# Editing an antibody Fv against an archaeal EVE domain protein

The target was an EVE domain-containing protein from a Candidatus Bathyarchaeota archaeon.

Target (residues named without a prefix): MAIFLRILQENWARRVFESRTYYTSLRRKWEKGLECLFIMKTDLGDSVVGYGIIEDYKTREEWLKNGGENFTEHPWKTVLIFGKIVKFQNPVPIKELQLDKRLKGKYLHGLKVDRLSVNKILDLSS

Starting Fv (heavy chain H: and light chain L:, each numbered sequentially): VH: QVQLVETGGGLVQPGGSLRLSCEASEISFSDYTMTWVRQAPGKGLEWVSLITAAGSTKLSDSLKGRFTVSRDNSKNTMNLEMNSLRAGDTAVYYCARAEADNFLLFDVWGQGTTVTVSS VL: AIQLTQSPSSLSASVGDRVTITCQATHDIYKDLNWYQQKPGKAPKLLIYDASKLQTGVPSRFSGSGFGTTFTFTISSLQPEDIATYFCHQDYNLRVIFGPGTKVEIK

The two are predicted to dock like this:
Amino acid sequence: MAIFLRILQENWARRVFESRTYYTSLRRKWEKGLECLFIMKTDLGDSVVGYGIIEDYKTREEWLKNGGENFTEHPWKTVLIFGKIVKFQNPVPIKELQLDKRLKGKYLHGLKVDRLSVNKILDLSS
Amino acid sequence: QVQLVETGGGLVQPGGSLRLSCEASEISFSDYTMTWVRQAPGKGLEWVSLITAAGSTKLSDSLKGRFTVSRDNSKNTMNLEMNSLRAGDTAVYYCARAEADNFLLFDVWGQGTTVTVSS
Amino acid sequence: AIQLTQSPSSLSASVGDRVTITCQATHDIYKDLNWYQQKPGKAPKLLIYDASKLQTGVPSRFSGSGFGTTFTFTISSLQPEDIATYFCHQDYNLRVIFGPGTKVEIK
Repeated sequence: MAIFLRILQENWARRVFESRTYYTSLRRKWEKGLECLFIMKTDLGDSVVGYGIIEDYKTREEWLKNGGENFTEHPWKTVLIFGKIVKFQNPVPIKELQLDKRLKGKYLHGLKVDRLSVNKILDLSS
Repeated sequence: QVQLVETGGGLVQPGGSLRLSCEASEISFSDYTMTWVRQAPGKGLEWVSLITAAGSTKLSDSLKGRFTVSRDNSKNTMNLEMNSLRAGDTAVYYCARAEADNFLLFDVWGQGTTVTVSS
Repeated sequence: AIQLTQSPSSLSASVGDRVTITCQATHDIYKDLNWYQQKPGKAPKLLIYDASKLQTGVPSRFSGSGFGTTFTFTISSLQPEDIATYFCHQDYNLRVIFGPGTKVEIK
């Protein structure tokens, strides 16, 4: 089981890929081993630009108490920690995944992705 | 501590098929991404495929359509099904375990099993 | 596409010598470059990860450095047991790539 995570700005993307952390306000049960697909707007529309597997996660309180960076650009609740995030050489446009046409823009954020779709994305990212 | 053992290698004719297996000695096998890497005689290392703990897969571009990777966590095994074999597939095939922190960093390797494709 | 080159392709040195191997990537791979040792007839062994971090149990005579496109691997004082081929490996993206290897021998 995987989920989409949106990155809204290019400078946030550089931070996500370099720090291997993702700050989120999504309310859900986080768990180690959850596969994440990062999406951004590109010249080809919304596209998957990266992939990671959650290693750990911290609440805002836990993160800041232990000296974690305070990302002030939105009201996040959880930091997702990745041991590794892969940046795709070839971003995969969402339209190639044959999803429901209503699932675009902000509605993609936090959307569950089945294993067959994950395998297709990883294959096309070459 | 953790040991990986590859089996299933052998001599096969061009166009033939083989199934390689990698068996892990540790019960936590299901928590790790696993990979296949091959090495042709006298050559360097070439990545073949990976399979994540959740079962997501990727194969090398040149091998997709001919090779398939799978895992059975109940048996602590990963498999590589190789079809339409060619002389260029002759190699030692290693399985390797990725680190928990980095699914592309291979910290435990098996001894390898040899595949020879010869007419 | 990303490619890795290594130089030299082979070298011979005396016990106690400093040995340096260079790995170059065709585009910026950040610090996502690792080094493996493969002794004759054996499987590879991870030595260095994230360009410069020493894997647990690896002797301190091994080190690495670099960022972006150029990376260096060093054996500060070559020992007889260091006869091996050394491979760089990038994990920047899902196109997993190994360098061609550098064979190290004792004179």

All structures and binding effects here are computed predictions that only experiments could confirm.

Trial 1. H:G55I + H:S56K changed neighbours in CDR-H2 of the starting design, the first template. H:Gly55 had grazed Arg115 and Asn119, and H:Ser56 had hydrogen-bonded to Glu35. The variant was predicted to bind far worse, and it could not be placed reliably on the target. Lysine complements glutamate in charge, but may have been too long to replace serine's close hydrogen bond. Either edit could have been responsible.

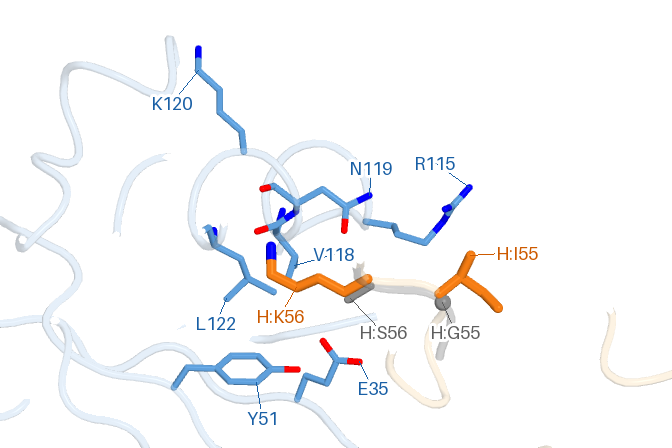
H:G55I + H:S56K overlaid on the template's pose near Glu35, Arg115 and Asn119, with old side chains gray, new ones orange and target residues blue. Only one of the repeated predictions is pictured each time, with dashes for its possible hydrogen bonds; only those that persist from model to model count as bonds in the text.

Trial 2. H:S56K + H:F103W paired the same lysine with a change in CDR-H3, where H:Phe103 had nestled against Tyr51, Ile53, Lys84 and Val86 on the target's strands. Bearing these substitutions, the binder was expected to bind much less strongly. No trustworthy complex emerged. Tryptophan may have overfilled that patch, though the loss of H:Ser56 could also explain the result.

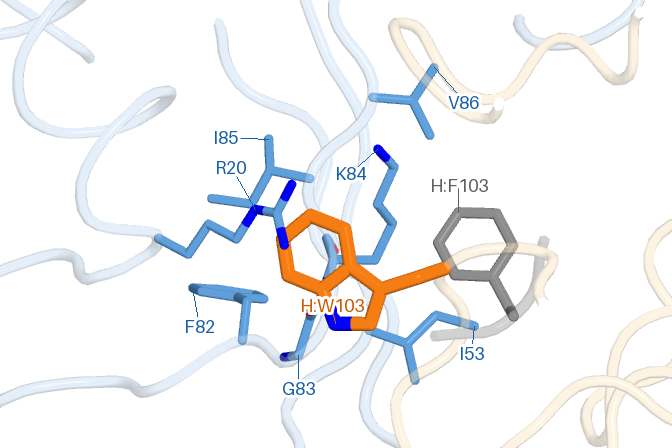
H:F103W overlaid on the template's pose beside Ile53, Lys84 and Val86.

Trial 3. H:T52H replaced a CDR-H2 threonine that hydrogen-bonded to Glu35 and leaned on Ile53. What came of it was a steep decline in predicted binding, with the docking left uncertain. Threonine offers a hydroxyl and a methyl group in very little space, and a histidine ring probably could not fill both roles.

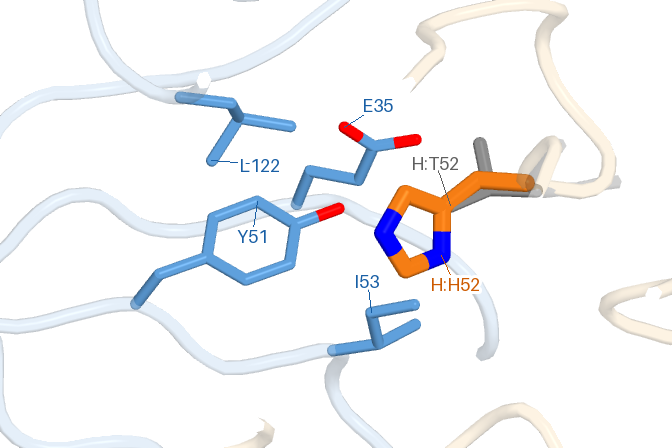
H:T52H overlaid on the template's pose among Glu35, Tyr51 and Ile53.

Trial 4. L:Y92H altered a CDR-L3 tyrosine that only brushed Lys84, Val86 and Lys87. The edit appeared highly detrimental to computed binding, and no dependable binding mode was found. Such faint contacts did not explain so large a loss.

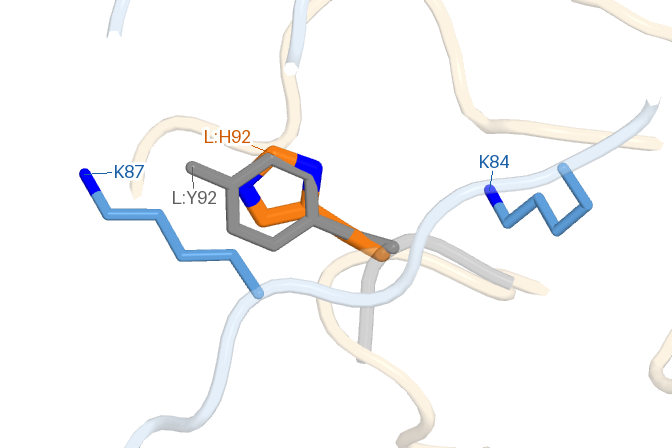
L:Y92H overlaid on the template's pose near Lys84 and Lys87.

Trial 5. H:T57Q + L:K31G changed a CDR-H2 residue whose backbone hydrogen-bonded to Asn119 and a CDR-L1 lysine close to the like-charged Arg20. The variant was predicted to bind far worse, with no convincing placement. Removing a repulsion should help in principle, but glycine may have loosened its loop, or glutamine may have disturbed the fit against the target's helix.

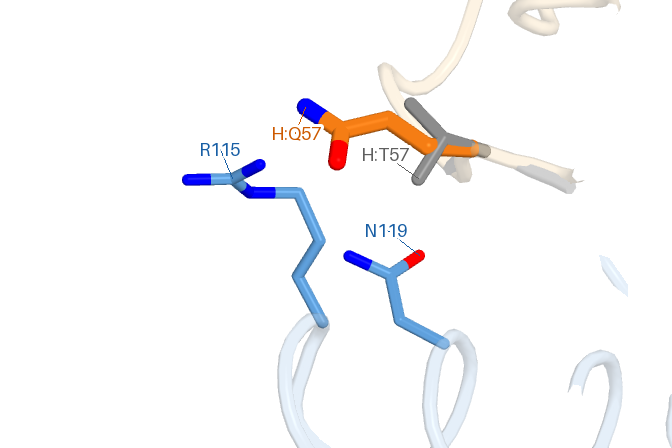
H:T57Q overlaid on the template's pose beside Arg115 and Asn119.

Trial 6. H:G55E + H:F103Y put an acid at the glycine skimming Arg115 and Asn119, and added a hydroxyl to the ring lying on Tyr51, Ile53, Lys84 and Val86. With both, the binder was modelled as binding much less strongly, and its position was unresolved. The hydroxyl may have been buried without a partner, or glutamate may have suited the loop poorly.

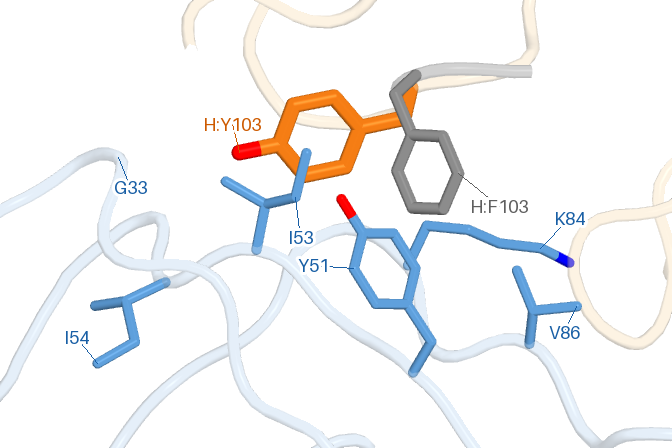
H:F103Y overlaid on the template's pose among Tyr51, Ile53, Lys84 and Val86.

Trial 7. L:D50N neutralized a CDR-L2 aspartate at the edge of Arg20's reach. The result was a sharp drop in predicted binding and no credible complex. Since asparagine is nearly the same size, the charge probably mattered, perhaps by attracting Arg20 from a distance or by offsetting nearby L:Lys31.

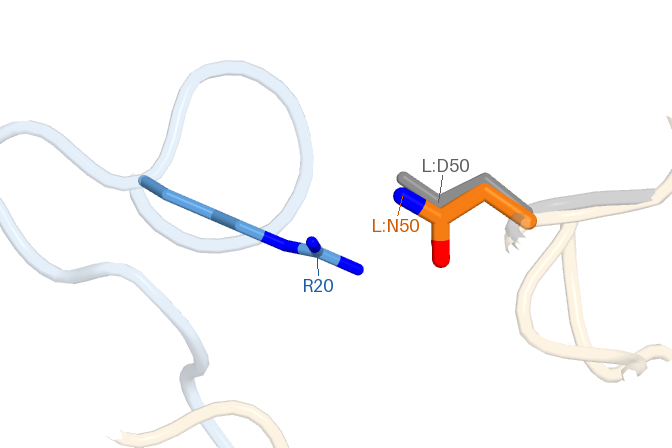
L:D50N overlaid on the template's pose near Arg20.

Trial 8. H:D101R reversed the charge of a CDR-H3 aspartate that pressed against the like-charged Glu55 and shared a backbone hydrogen bond with Lys84. The edit appeared beneficial to predicted binding, and the variant became the template. H:Arg101 also lay against Glu55, although the backbone bond was not seen in this model. Exchanging repulsion for a complementary charge was the likely gain.

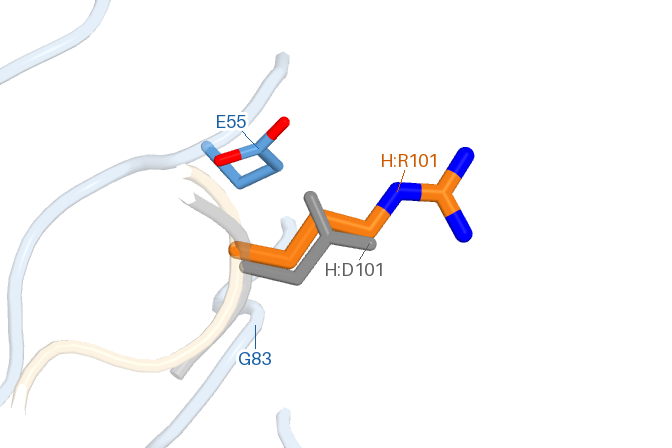
H:D101R beside Glu55 and Gly83.

Trial 9. L:Y92H was tried again, now alongside H:Arg101, where the tyrosine lightly touched the stretch from Lys84 to Lys87. The variant was predicted to bind far worse than the template. The histidine made no lasting target contact, while H:Arg101 no longer rested on Glu55, nor L:Asp91 on Lys84. Those wider losses suggested that the binder had shifted, though the cause was unclear.

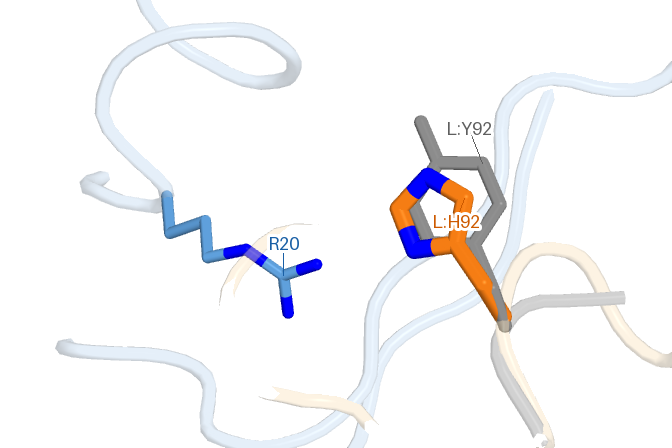
L:Y92H near Arg20, with the previous binder overlaid on the new pose.

Trial 10. H:G55F + L:Y92R changed two peripheral residues, the glycine near Arg115 and Asn119 and the tyrosine along Lys84 to Lys87. Bearing both, the binder was expected to bind with roughly unchanged strength, so the template stayed. H:Phe55 settled against Arg115, and L:Arg92 remained in glancing contact with Lys84, Val86 and Lys87. Evidently neither glycine nor tyrosine was indispensable, but the added contact brought no net benefit.

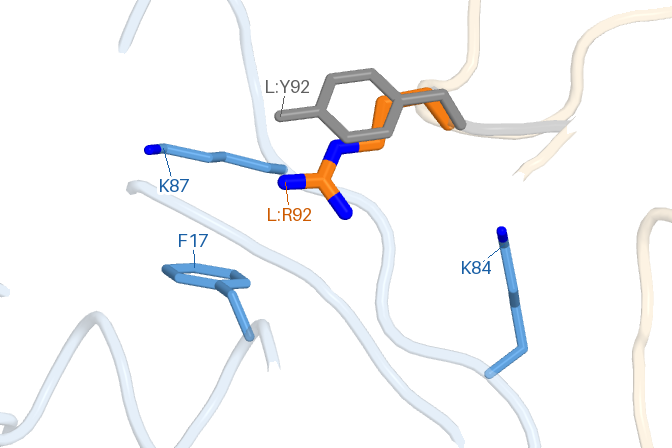
L:Y92R near Phe17, Lys84 and Lys87.

Trial 11. H:R101K + L:R95L replaced the arginine lying against Glu55 and a CDR-L3 arginine that by then just reached Gln89 and Ser126. A large decline in computed binding followed, with no reliable docking. Lysine kept the charge but may have lacked arginine's reach and broad hydrogen-bonding head. Equally, leucine may have been a poor match for polar surroundings.

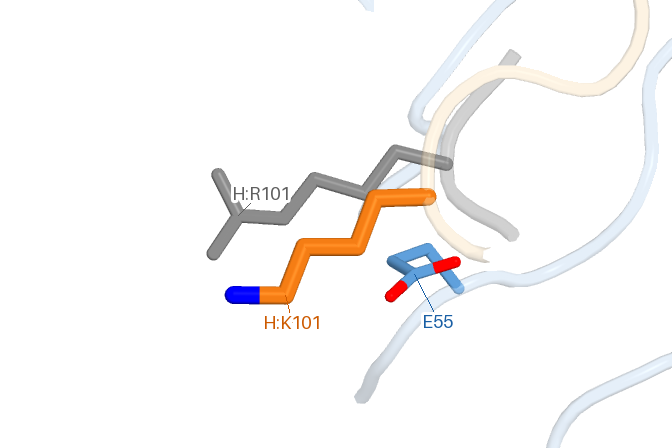
H:R101K overlaid on the template's pose beside Glu55.

Trial 12. H:F103L exchanged the ring resting on Tyr51, Ile53, Lys84 and Val86 for a smaller, branched side chain. This appeared severely detrimental to predicted binding, leaving the binder's placement in doubt. Leucine is also hydrophobic, so this lone edit suggested that the patch needed phenylalanine's size and flat face.

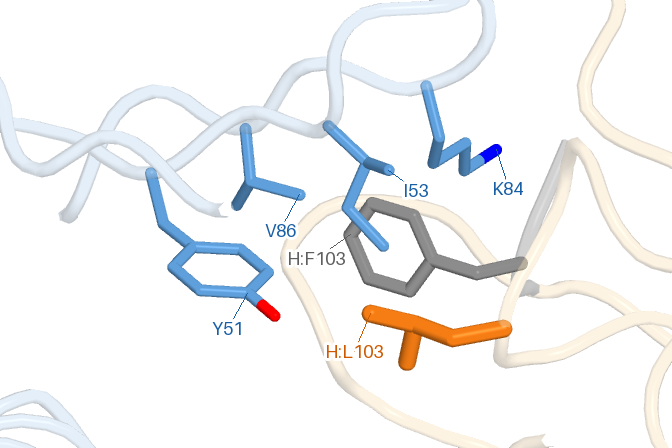
H:F103L among Tyr51, Ile53, Lys84 and Val86.

Trial 13. H:A100R + L:Y92H combined a change at a CDR-H3 alanine that had no regular target contact with the histidine swap at the tyrosine bordering Lys84 to Lys87. The variant was predicted to bind better, and both edits entered the template. H:Arg100 made no persistent contact either, and L:His92 merely grazed Lys84, Val86 and Lys87, so direct contacts did not explain the gain. Because L:Y92H alone had fared badly, the arginine seemed to make the difference, perhaps through loop shape or long-range charge, but it was never tested without the histidine.

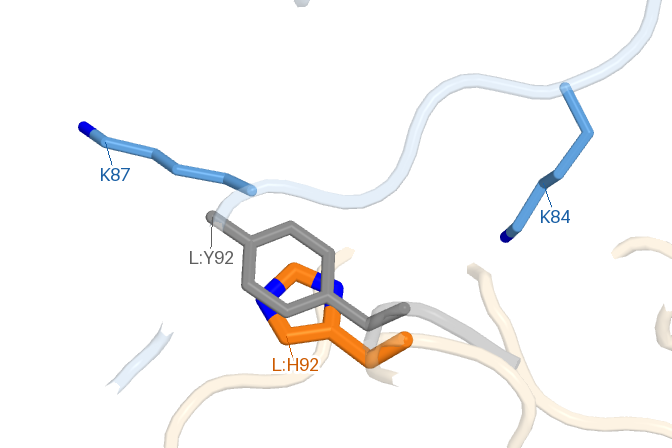
L:Y92H beside Lys84 and Lys87.

Trial 14. H:A53P + L:V96G changed residues in CDR-H2 and CDR-L3 that had no consistent hold on the target. With these substitutions, the binder was modelled as binding about as strongly as before, and neither was kept. The new residues also stayed clear of the target, while H:Lys58 traded its hydrogen bond with Ser126 for one to the Ser125 backbone. That was probably an even exchange.

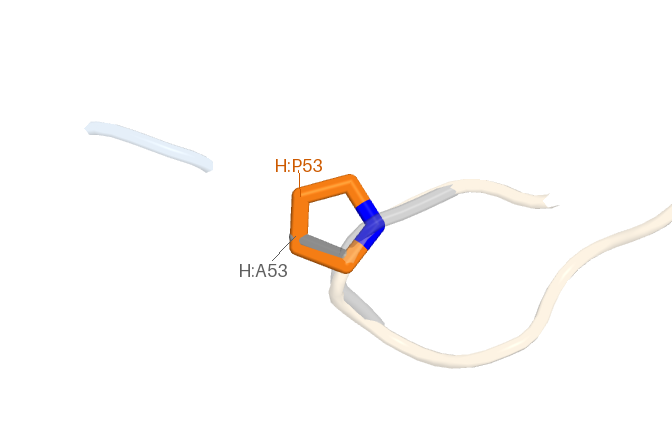
H:A53P, with no target residue near enough to be drawn.

Trial 15. H:A54G + L:D91N altered a CDR-H2 alanine whose backbone hydrogen-bonded to Arg115 and a CDR-L3 aspartate that held Lys84 by a salt bridge and a backbone hydrogen bond. Predicted binding fell steeply, and no well-defined complex remained. Asparagine cannot form that salt bridge, and glycine may have made CDR-H2 too flexible. Their shares of the loss could not be separated.

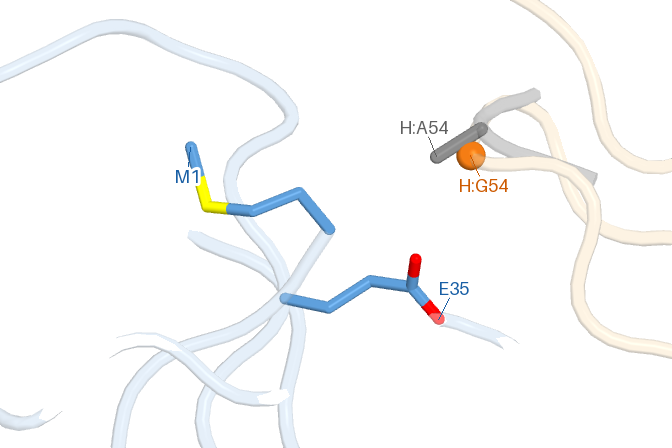
H:A54G near Met1 and Glu35.

Trial 16. H:F103D put a short acid in place of the ring covering Tyr51, Ile53, Lys84 and Val86. It appeared strongly detrimental to computed binding, with no secure fit to the target. Despite the nearby positive charge of Lys84, aspartate probably left the hydrophobic surface uncovered and was costly to strip of water.

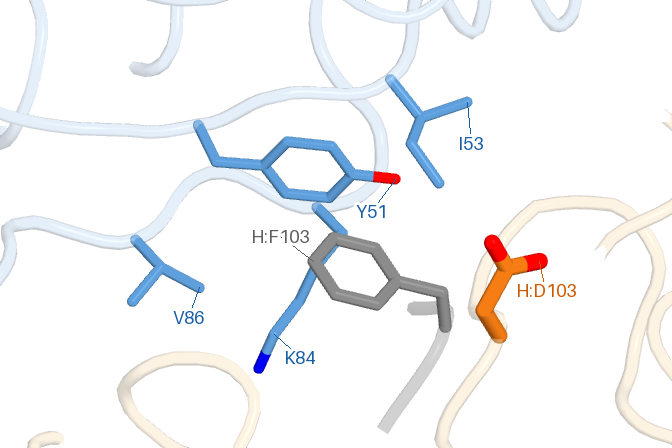
H:F103D among Tyr51, Ile53, Lys84 and Val86.

Trial 17. L:V96G, alone this time, removed a side chain that had no stable target contact. The variant was predicted to bind about equally well and was not adopted. Gly96 of the light chain likewise stayed away from the target. H:Lys58 left Ser126 for the Asp123 backbone, L:Arg95 gained a hydrogen bond to the Ser125 backbone, and H:Phe103 slipped off Val86. These small changes seemed to cancel.

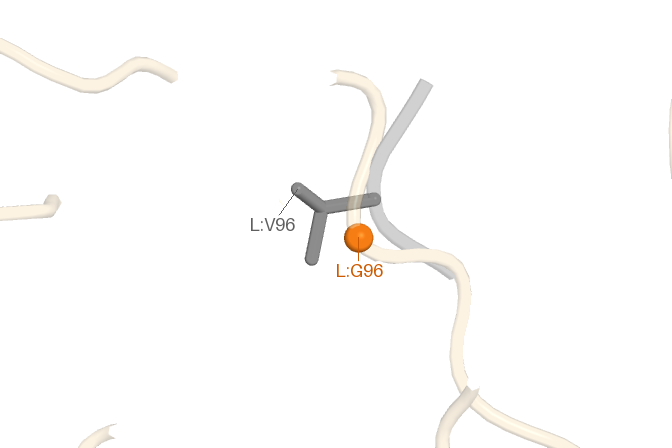
L:V96G, with no target residue within drawing range.

The best design came from trial 13 and carried H:A100R + H:D101R + L:Y92H. It was predicted to bind better than the starting Fv, with a confidently modelled interface.

Final Fv: VH: QVQLVETGGGLVQPGGSLRLSCEASEISFSDYTMTWVRQAPGKGLEWVSLITAAGSTKLSDSLKGRFTVSRDNSKNTMNLEMNSLRAGDTAVYYCARAERRNFLLFDVWGQGTTVTVSS VL: AIQLTQSPSSLSASVGDRVTITCQATHDIYKDLNWYQQKPGKAPKLLIYDASKLQTGVPSRFSGSGFGTTFTFTISSLQPEDIATYFCHQDHNLRVIFGPGTKVEIK

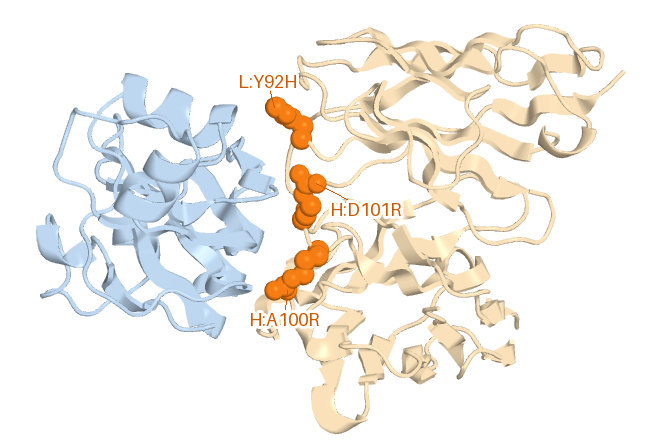
The final complex, with the target pale blue, the binder pale orange and the side chains changed from the start as orange spheres.

Against this target, the predictions favored phenylalanine at H:103, covering Tyr51, Ile53, Lys84 and Val86. Leucine and aspartate were poor substitutes, while tryptophan and tyrosine lost only in combination with other edits. Around that ring, the models favored complementary charges. H:Arg101 formed a salt bridge with Glu55 in the final complex, where it also had the backbone bond to Lys84. Light-chain acids faced the basic residues, with L:Asp32 pairing with Arg20 and Lys84, L:Asp91 with Lys84, and L:Asp50 worth keeping despite its slight contact.

At Glu35, the predictions favored the small hydroxyl side chains of H:Thr52 and H:Ser56. Along the target's final helix and tail, H:Ala54 and H:Thr57 hydrogen-bonded to Arg115 and Asn119, H:Lys58 to Leu122 and Ser126, and H:Lys64 paired with Asp123. L:Leu94 added hydrophobic contact with Val86 and Leu122, though it, H:Lys58, H:Lys64 and L:Asp32 were never varied.

The predictions argued against bulk near Glu35, an acid facing Glu55, neutralizing the light-chain aspartates, and histidine at L:92 without H:Arg100. They tolerated some change at H:53, H:55 and L:96, but showed no gain from it.